A site that combines greasy side chains, an exposed strand edge and scattered charges poses a mixed chemical problem: a binder must cover nonpolar surface while giving polar groups partners in place of water. The target here, a putative bacterial pterin-4-alpha-carbinolamine dehydratase, presents such a site to a 64-residue minibinder. Nothing was measured in a lab; all structures are computed, and each effect is judged from the predicted interface.

Target sequence: MNTMKLHQKKCVPCEGYEKPLEPLRVADYLAQVDAWQTDNKKIWKEFKFSDFKETMSFVNKVADLAEKEGHHPDMQVHYSRVKIELWTHAISGLSENDFILASKIDKLQ

Starting binder: MSEAERIFESFADHLESRGYRRVGPVENGYPVFTDGDRRYVLPYYEEDDEGTLVIRFRDRDELQ

Folding the sequences together gives this model.
């Protein structure tokens, strides 16, 4: 009985033997986040900002969030845009944590 | 100063303000930051026309 929204959940460390989410489950999770893309192995989204100050504010907030959650994105940072990429290295694929973090990142805007 | 260098400088200041410490350059010449325990942050520049800063977060067990 899991009625919590993704952004209300806490990331939980994955064991290396766990299986990645299957495509049907990925699609269900994607519907719960805002406009993220996937190839079923990772998810990504590009965020655009009006200036450098707003870009770095977002980057720094994502870094703080990742530290708090114990789950980490990769970021490609440009002057006014940031691409966030999420996947779970321990299982070489997608886990619920990736979508929990994506949901929280959406809330940082 | 390039855009990528400005991005790096700004982010490095933030990490250090959060208690991350700079450790020496890795084989590719870019600095690595650590919280002194399990977490590592690896910024590096990607070869493209705009000078993209790539920031990778890794756990100690995930380092290659």

The binder's first helix lies across target F52, M56 and V59 and reaches D64, while its fourth strand pairs with the backbone of target M75 and V77. Each variant is made from the incumbent, the best design so far, and compared with it.

## Variant 1: position 62

The substitution E to D at position 62 shortens a binder loop residue that rests against target H89. Predicted binding is essentially unchanged, and the incumbent stays. D62 only grazes H89, which suggests that this contact contributes little.

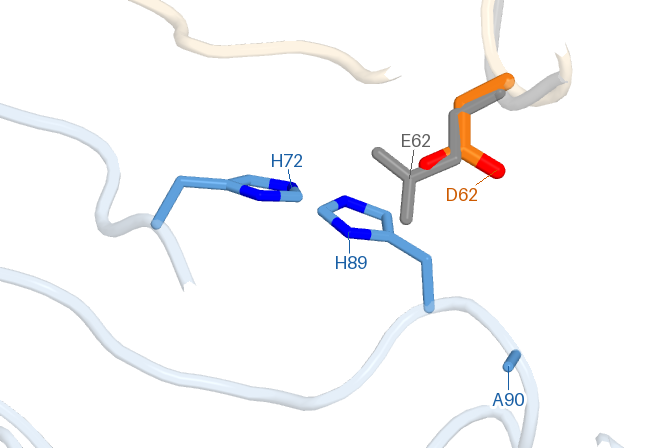
E to D at position 62, with the old side chain gray, the new one orange, and target H72, H89 and A90 blue. These views use one predicted model apiece and draw its polar contacts as dashes; the text follows the consensus of the predictions, so the two can differ.

## Variant 2: position 3

In the binder's first helix, E to R at position 3 reverses a charge lying against target Y79. The variant is a better predicted binder and becomes the incumbent. R3 meets the same tyrosine, and its flat, positive guanidinium group may suit the aromatic ring better than a carboxylate does.

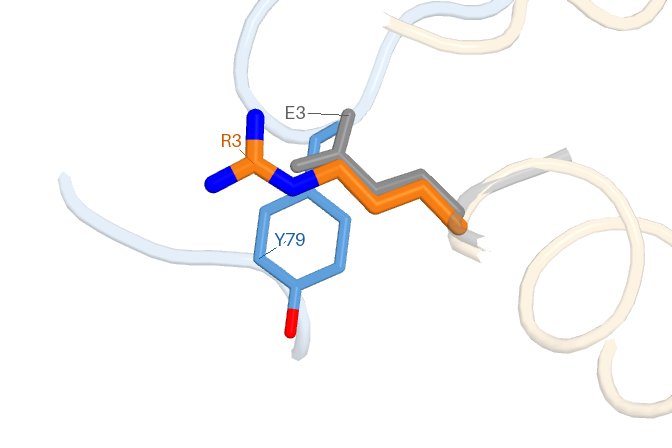
E to R at position 3, beside target Y79.

## Variant 3: position 7

Binder I7, a helical turn along, nestles among target F52, M56, V77 and H78. With I to K at position 7, predicted binding is far weaker, so isoleucine stays. The variant cannot be placed reliably on the target, plausibly because burying a charge in this largely nonpolar patch is costly.

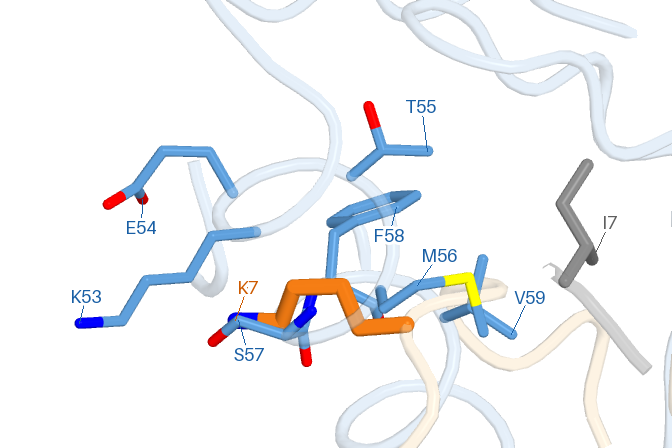
I to K at position 7, with the variant laid onto the earlier design's pose and target K53 through V59 drawn.

## Variant 4: position 57

On the binder's fourth strand, F to W at position 57 enlarges a ring touching target A63, H72, P73 and M75. This variant outperforms the incumbent in silico, and W57 is carried forward with R3. Tryptophan has the same neighbours, so its broader ring may simply cover them more fully.

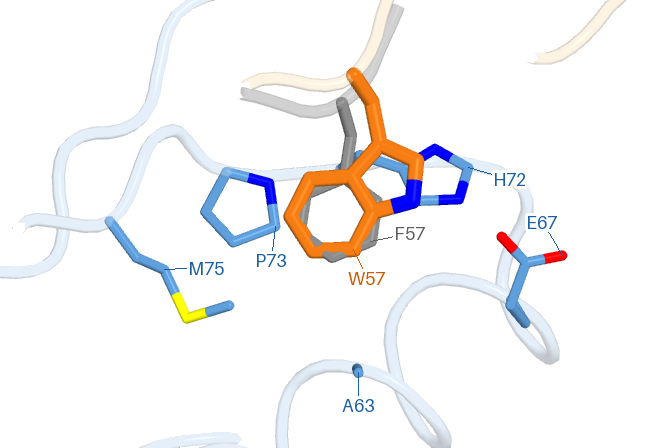
F to W at position 57, among target A63, E67, H72, P73 and M75.

## Variant 5: position 7

I to H at position 7 puts an imidazole where the binder's isoleucine meets target F52, M56, V77 and H78. The result is a much poorer predicted binder and is dropped. No dependable pose emerges; even uncharged, a polar ring probably matches this greasy patch badly.

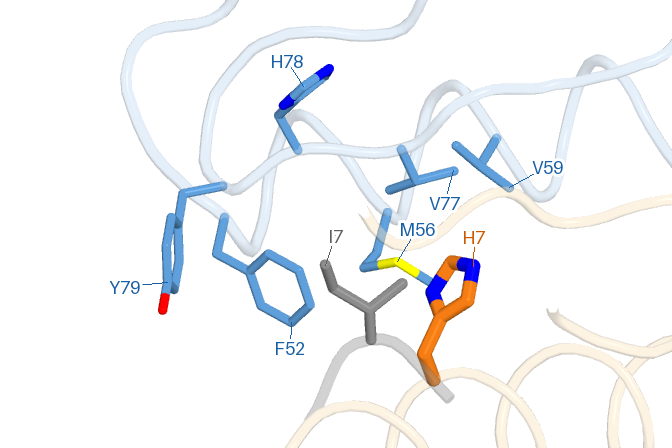
I to H at position 7, with target F52, M56, V59, V77, H78 and Y79.

## Variant 6: position 14

Binder H14 leans on target N60 and hydrogen bonds to its backbone and to target D64. H to P at position 14 is predicted to weaken binding greatly, and histidine is kept. The variant's placement is uncertain. Proline cannot make those bonds and, lacking a backbone NH, may also distort the first helix.

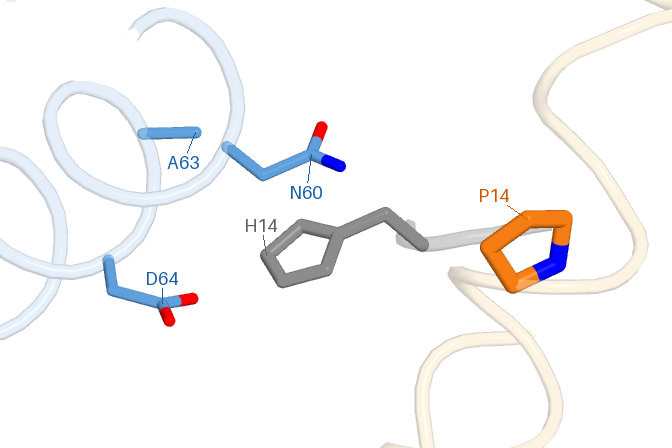
H to P at position 14, with the variant laid onto the earlier design's pose near target N60, A63 and D64.

## Variant 7: position 50

In the incumbent, E50 on the fourth strand hydrogen bonds to target H78 and forms a salt bridge with target R81. E to H at position 50 performs about equally in silico and is not adopted. H50 makes no lasting target contact, so the glutamate's interactions seem dispensable, perhaps because water competes for them.

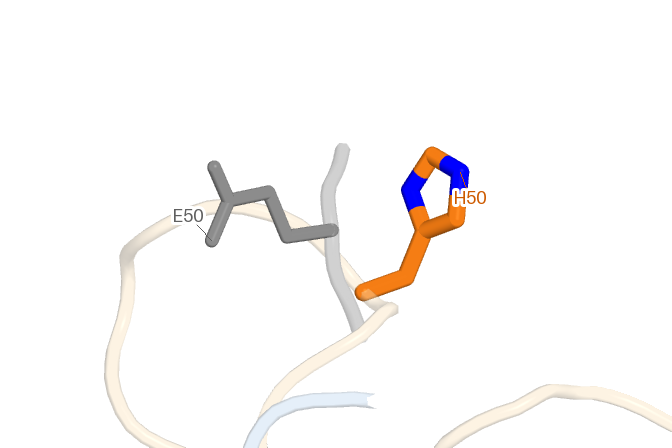
E to H at position 50, with the old binder laid onto the new pose.

## Variant 8: position 7

I to K at position 7 recurs, now in a binder carrying W57, where isoleucine still touches target F52, M56, V77 and H78. It underperforms by a wide margin in silico and is discarded. Again there is no trustworthy pose, suggesting that tryptophan cannot offset a charge in this patch.

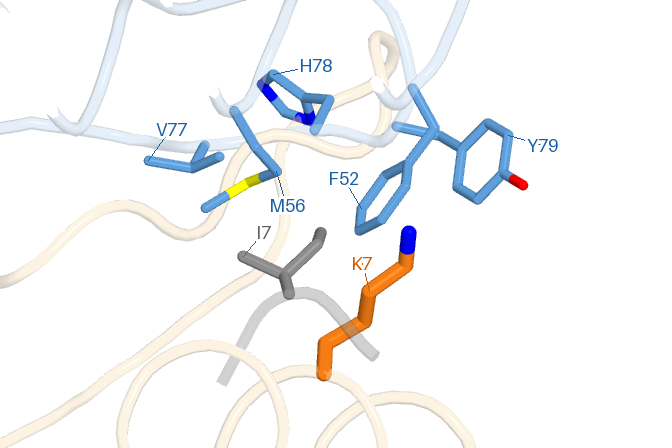
I to K at position 7, with the variant laid onto the earlier design's pose among target F52, M56, V77, H78 and Y79.

## Variant 9: position 20

Y to G at position 20 removes a binder loop side chain that lies against target E67 and hydrogen bonds to it. Predicted binding is much weaker, so tyrosine remains. G20 has no stable target contact, and other contacts disappear too: binder R39 with target H72, binder W57 with target P73, and the hydrogen bond between binder E50 and target H78. Tyrosine may both engage the target and brace a loop that glycine leaves too flexible.

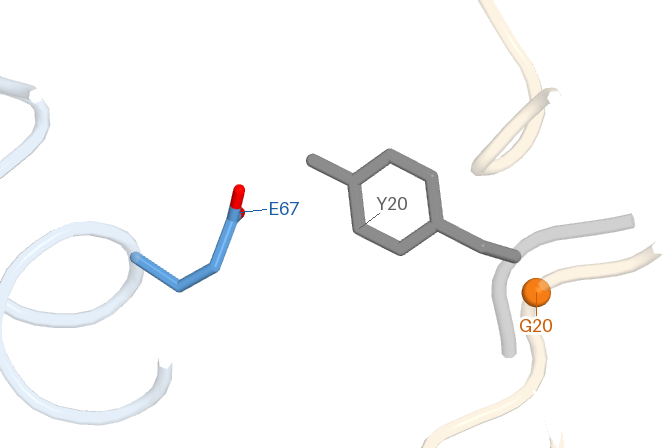
Y to G at position 20, near target E67.

## Variant 10: position 39

R39, on the binder's second strand, rests on target H72. R to Q at position 39 makes little difference to predicted binding, and the incumbent stands. Q39 only brushes H72, binder E50 loses its polar links to target H78 and R81, and binder W57 leaves target P73. These losses appear tolerable, so the similar ones in variant 9 probably do not explain its decline.

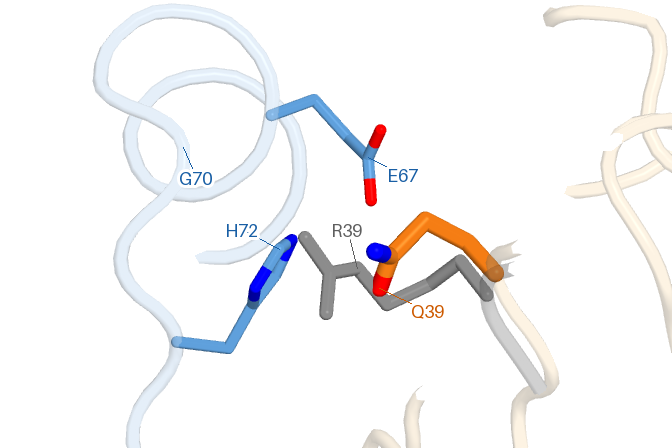
R to Q at position 39, with target E67, G70 and H72.

## Variant 11: position 51

G to A at position 51 adds a methyl group to the binder's fourth strand, where glycine scarcely reaches target V77. The substitution is predicted to strengthen binding greatly and joins R3 and W57 in the incumbent.

The A51 backbone hydrogen bonds to target H78. Binder Y40 and W57 gain hydrogen bonds to target E67 and H72 respectively, and binder E50 trades its hydrogen bond to H78 for packing. Meanwhile, binder R39 parts from target H72, and W57 from target A63. Because alanine restricts the backbone more than glycine does, it may steady the pairing strand and let the surrounding interface resettle.

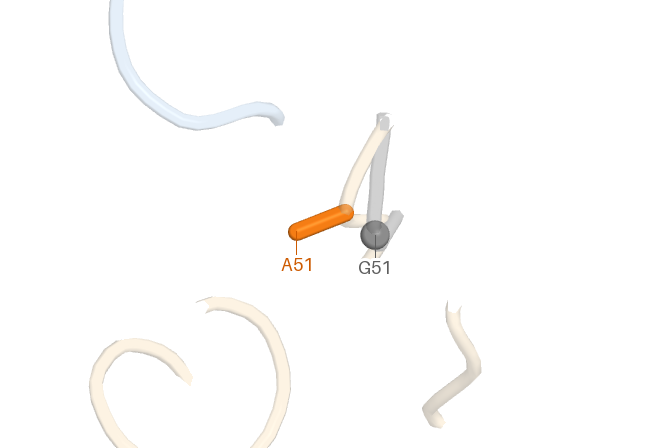
G to A at position 51, in close-up.

## Variant 12: position 7

Binder I7 now touches target Y79 as well as F52, M56, V77 and H78. I to S at position 7 yields a far poorer predicted binder, which is set aside. Serine merely skims F52, M56 and Y79, and is probably too small and polar to fill the space. Binder L53 replaces I55 against target V77, binder W57 loses its hydrogen bond to target H72, and binder D35 sits near the like charge of target E67.

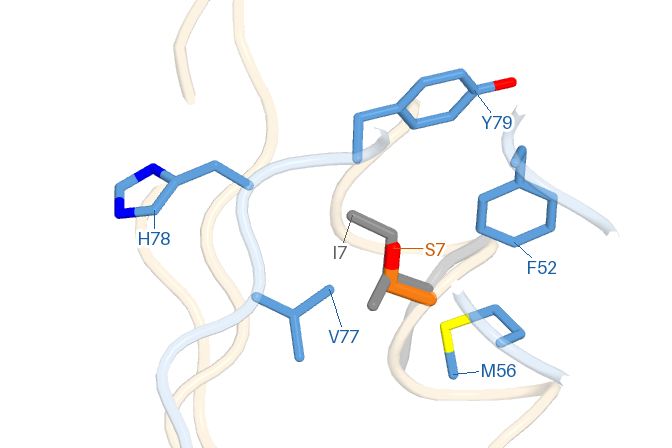
I to S at position 7, among target F52, M56, V77, H78 and Y79.

## Variant 13: position 35

D to N at position 35 neutralizes a binder loop residue with no persistent target contact. Variant and incumbent are about level in silico, so aspartate stays. N35 also finds no regular partner, which likely explains the indifference.

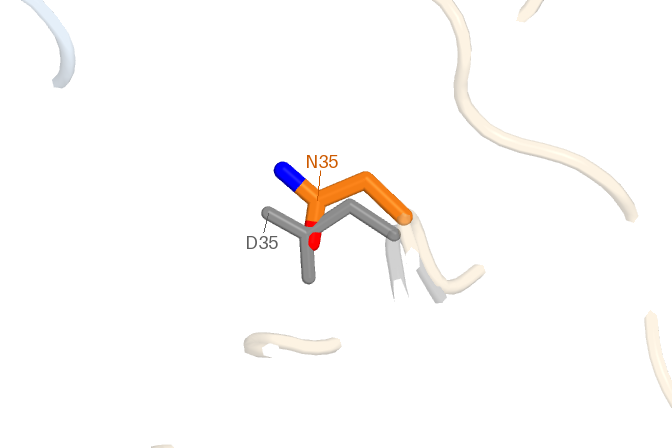
D to N at position 35, in close-up.

## Variant 14: position 7

I to F at position 7 offers an aromatic ring to the isoleucine's neighbours, target F52, M56, V77, H78 and Y79. Predicted binding is weaker, and the incumbent holds.

F7 reaches all the same residues, but the hydrogen bonds of binder R6 to target Y79 and binder A51 to target H78 are lost. Binder L53 replaces I55 against target V77, binder D35 nears target E67, and binder E62 meets target H89. Being nonpolar may explain why phenylalanine costs less than lysine, histidine or serine, while its bulk probably nudges the interface out of place.

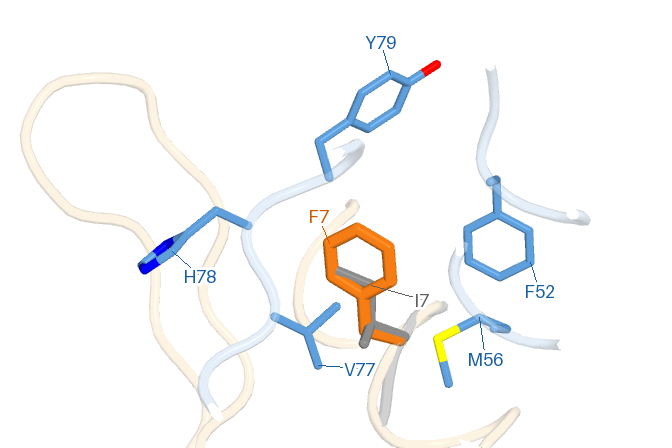
I to F at position 7, among target F52, M56, V77, H78 and Y79.

## Variant 15: position 53

L53, on the binder's fourth strand, pairs backbone to backbone with target V77. L to Q at position 53 underperforms severely in silico and is not kept.

That backbone bond survives, but binder I55 comes off V77 and binder W57 loses its hydrogen bond to target H72. Binder R6 gains packing with target Y79, while binder R38 bonds to the backbone of target E67 and binder D35 approaches its charge. Q53's own contacts do not explain the result; leucine may support the strand through nonpolar packing within the binder.

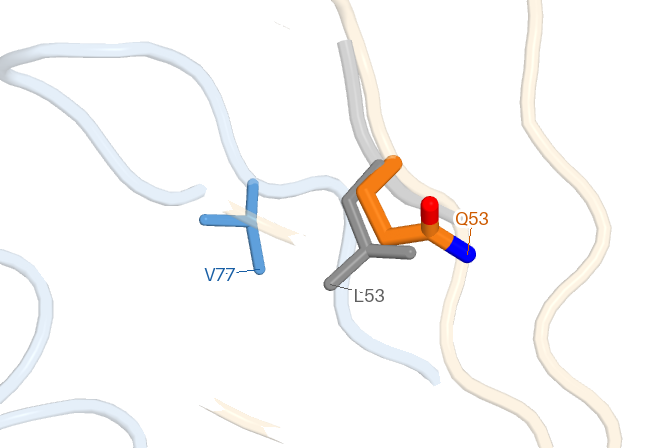
L to Q at position 53, beside target V77.

## Variant 16: position 28

N to E at position 28 adds a charge at a binder loop position lacking a regular target partner. Predicted binding is about the same, and asparagine is retained. E28 likewise stays unengaged, and although binder D35 comes near target E67, this has no evident cost.

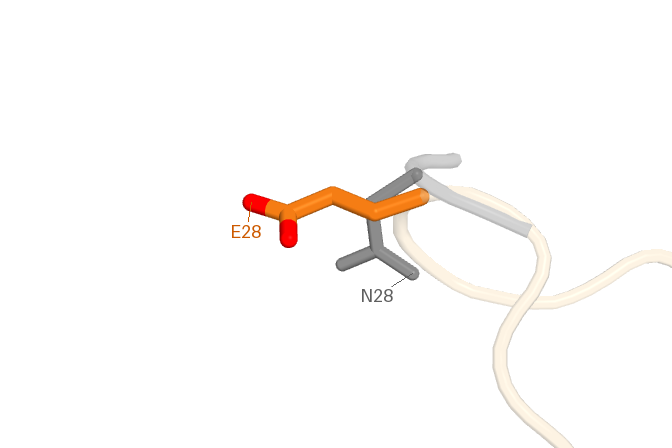
N to E at position 28, in close-up.

## What this target wants

The best design carries E to R at position 3, G to A at position 51 and F to W at position 57. It is a far better predicted binder than the start, with a confidently modelled interface.

Final binder: MSRAERIFESFADHLESRGYRRVGPVENGYPVFTDGDRRYVLPYYEEDDEATLVIRWRDRDELQ

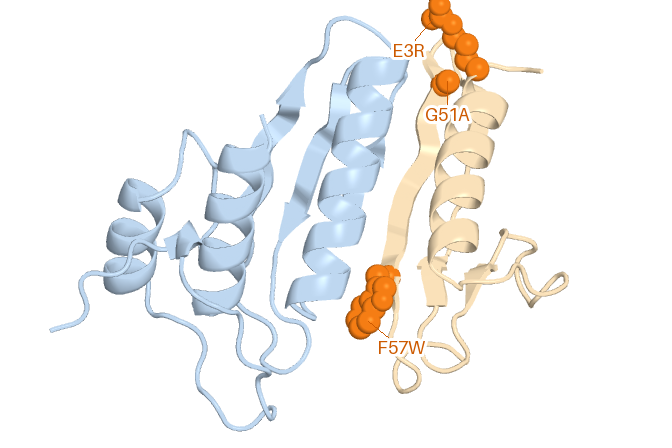
The whole final complex, with the target pale blue, the binder pale orange and the side chains that differ from the start as orange spheres.

On the binder's first helix, the predictions favor a medium-sized, branched, nonpolar residue at position 7, where isoleucine beats every replacement tried. They prefer arginine to glutamate at position 3, beside target Y79, and hydrogen-bonding histidine to proline at position 14. Binder R6, S10, F11 and R18 also line this face but are untested.

Along the fourth strand, they favor alanine over glycine at position 51, nonpolar leucine at 53 and a large aromatic at 57, with the backbones of binder L53 and I55 paired to target V77 and M75. In the loop, they favor keeping binder Y20 against target E67, which binder R38 and Y40 also engage in the final model.

The substitutions tried at binder positions 28, 35, 39, 50 and 62 matter little. What the predictions disfavor is charge, polarity or extra bulk at position 7, proline at 14, glycine at 20 and a polar side chain at 53.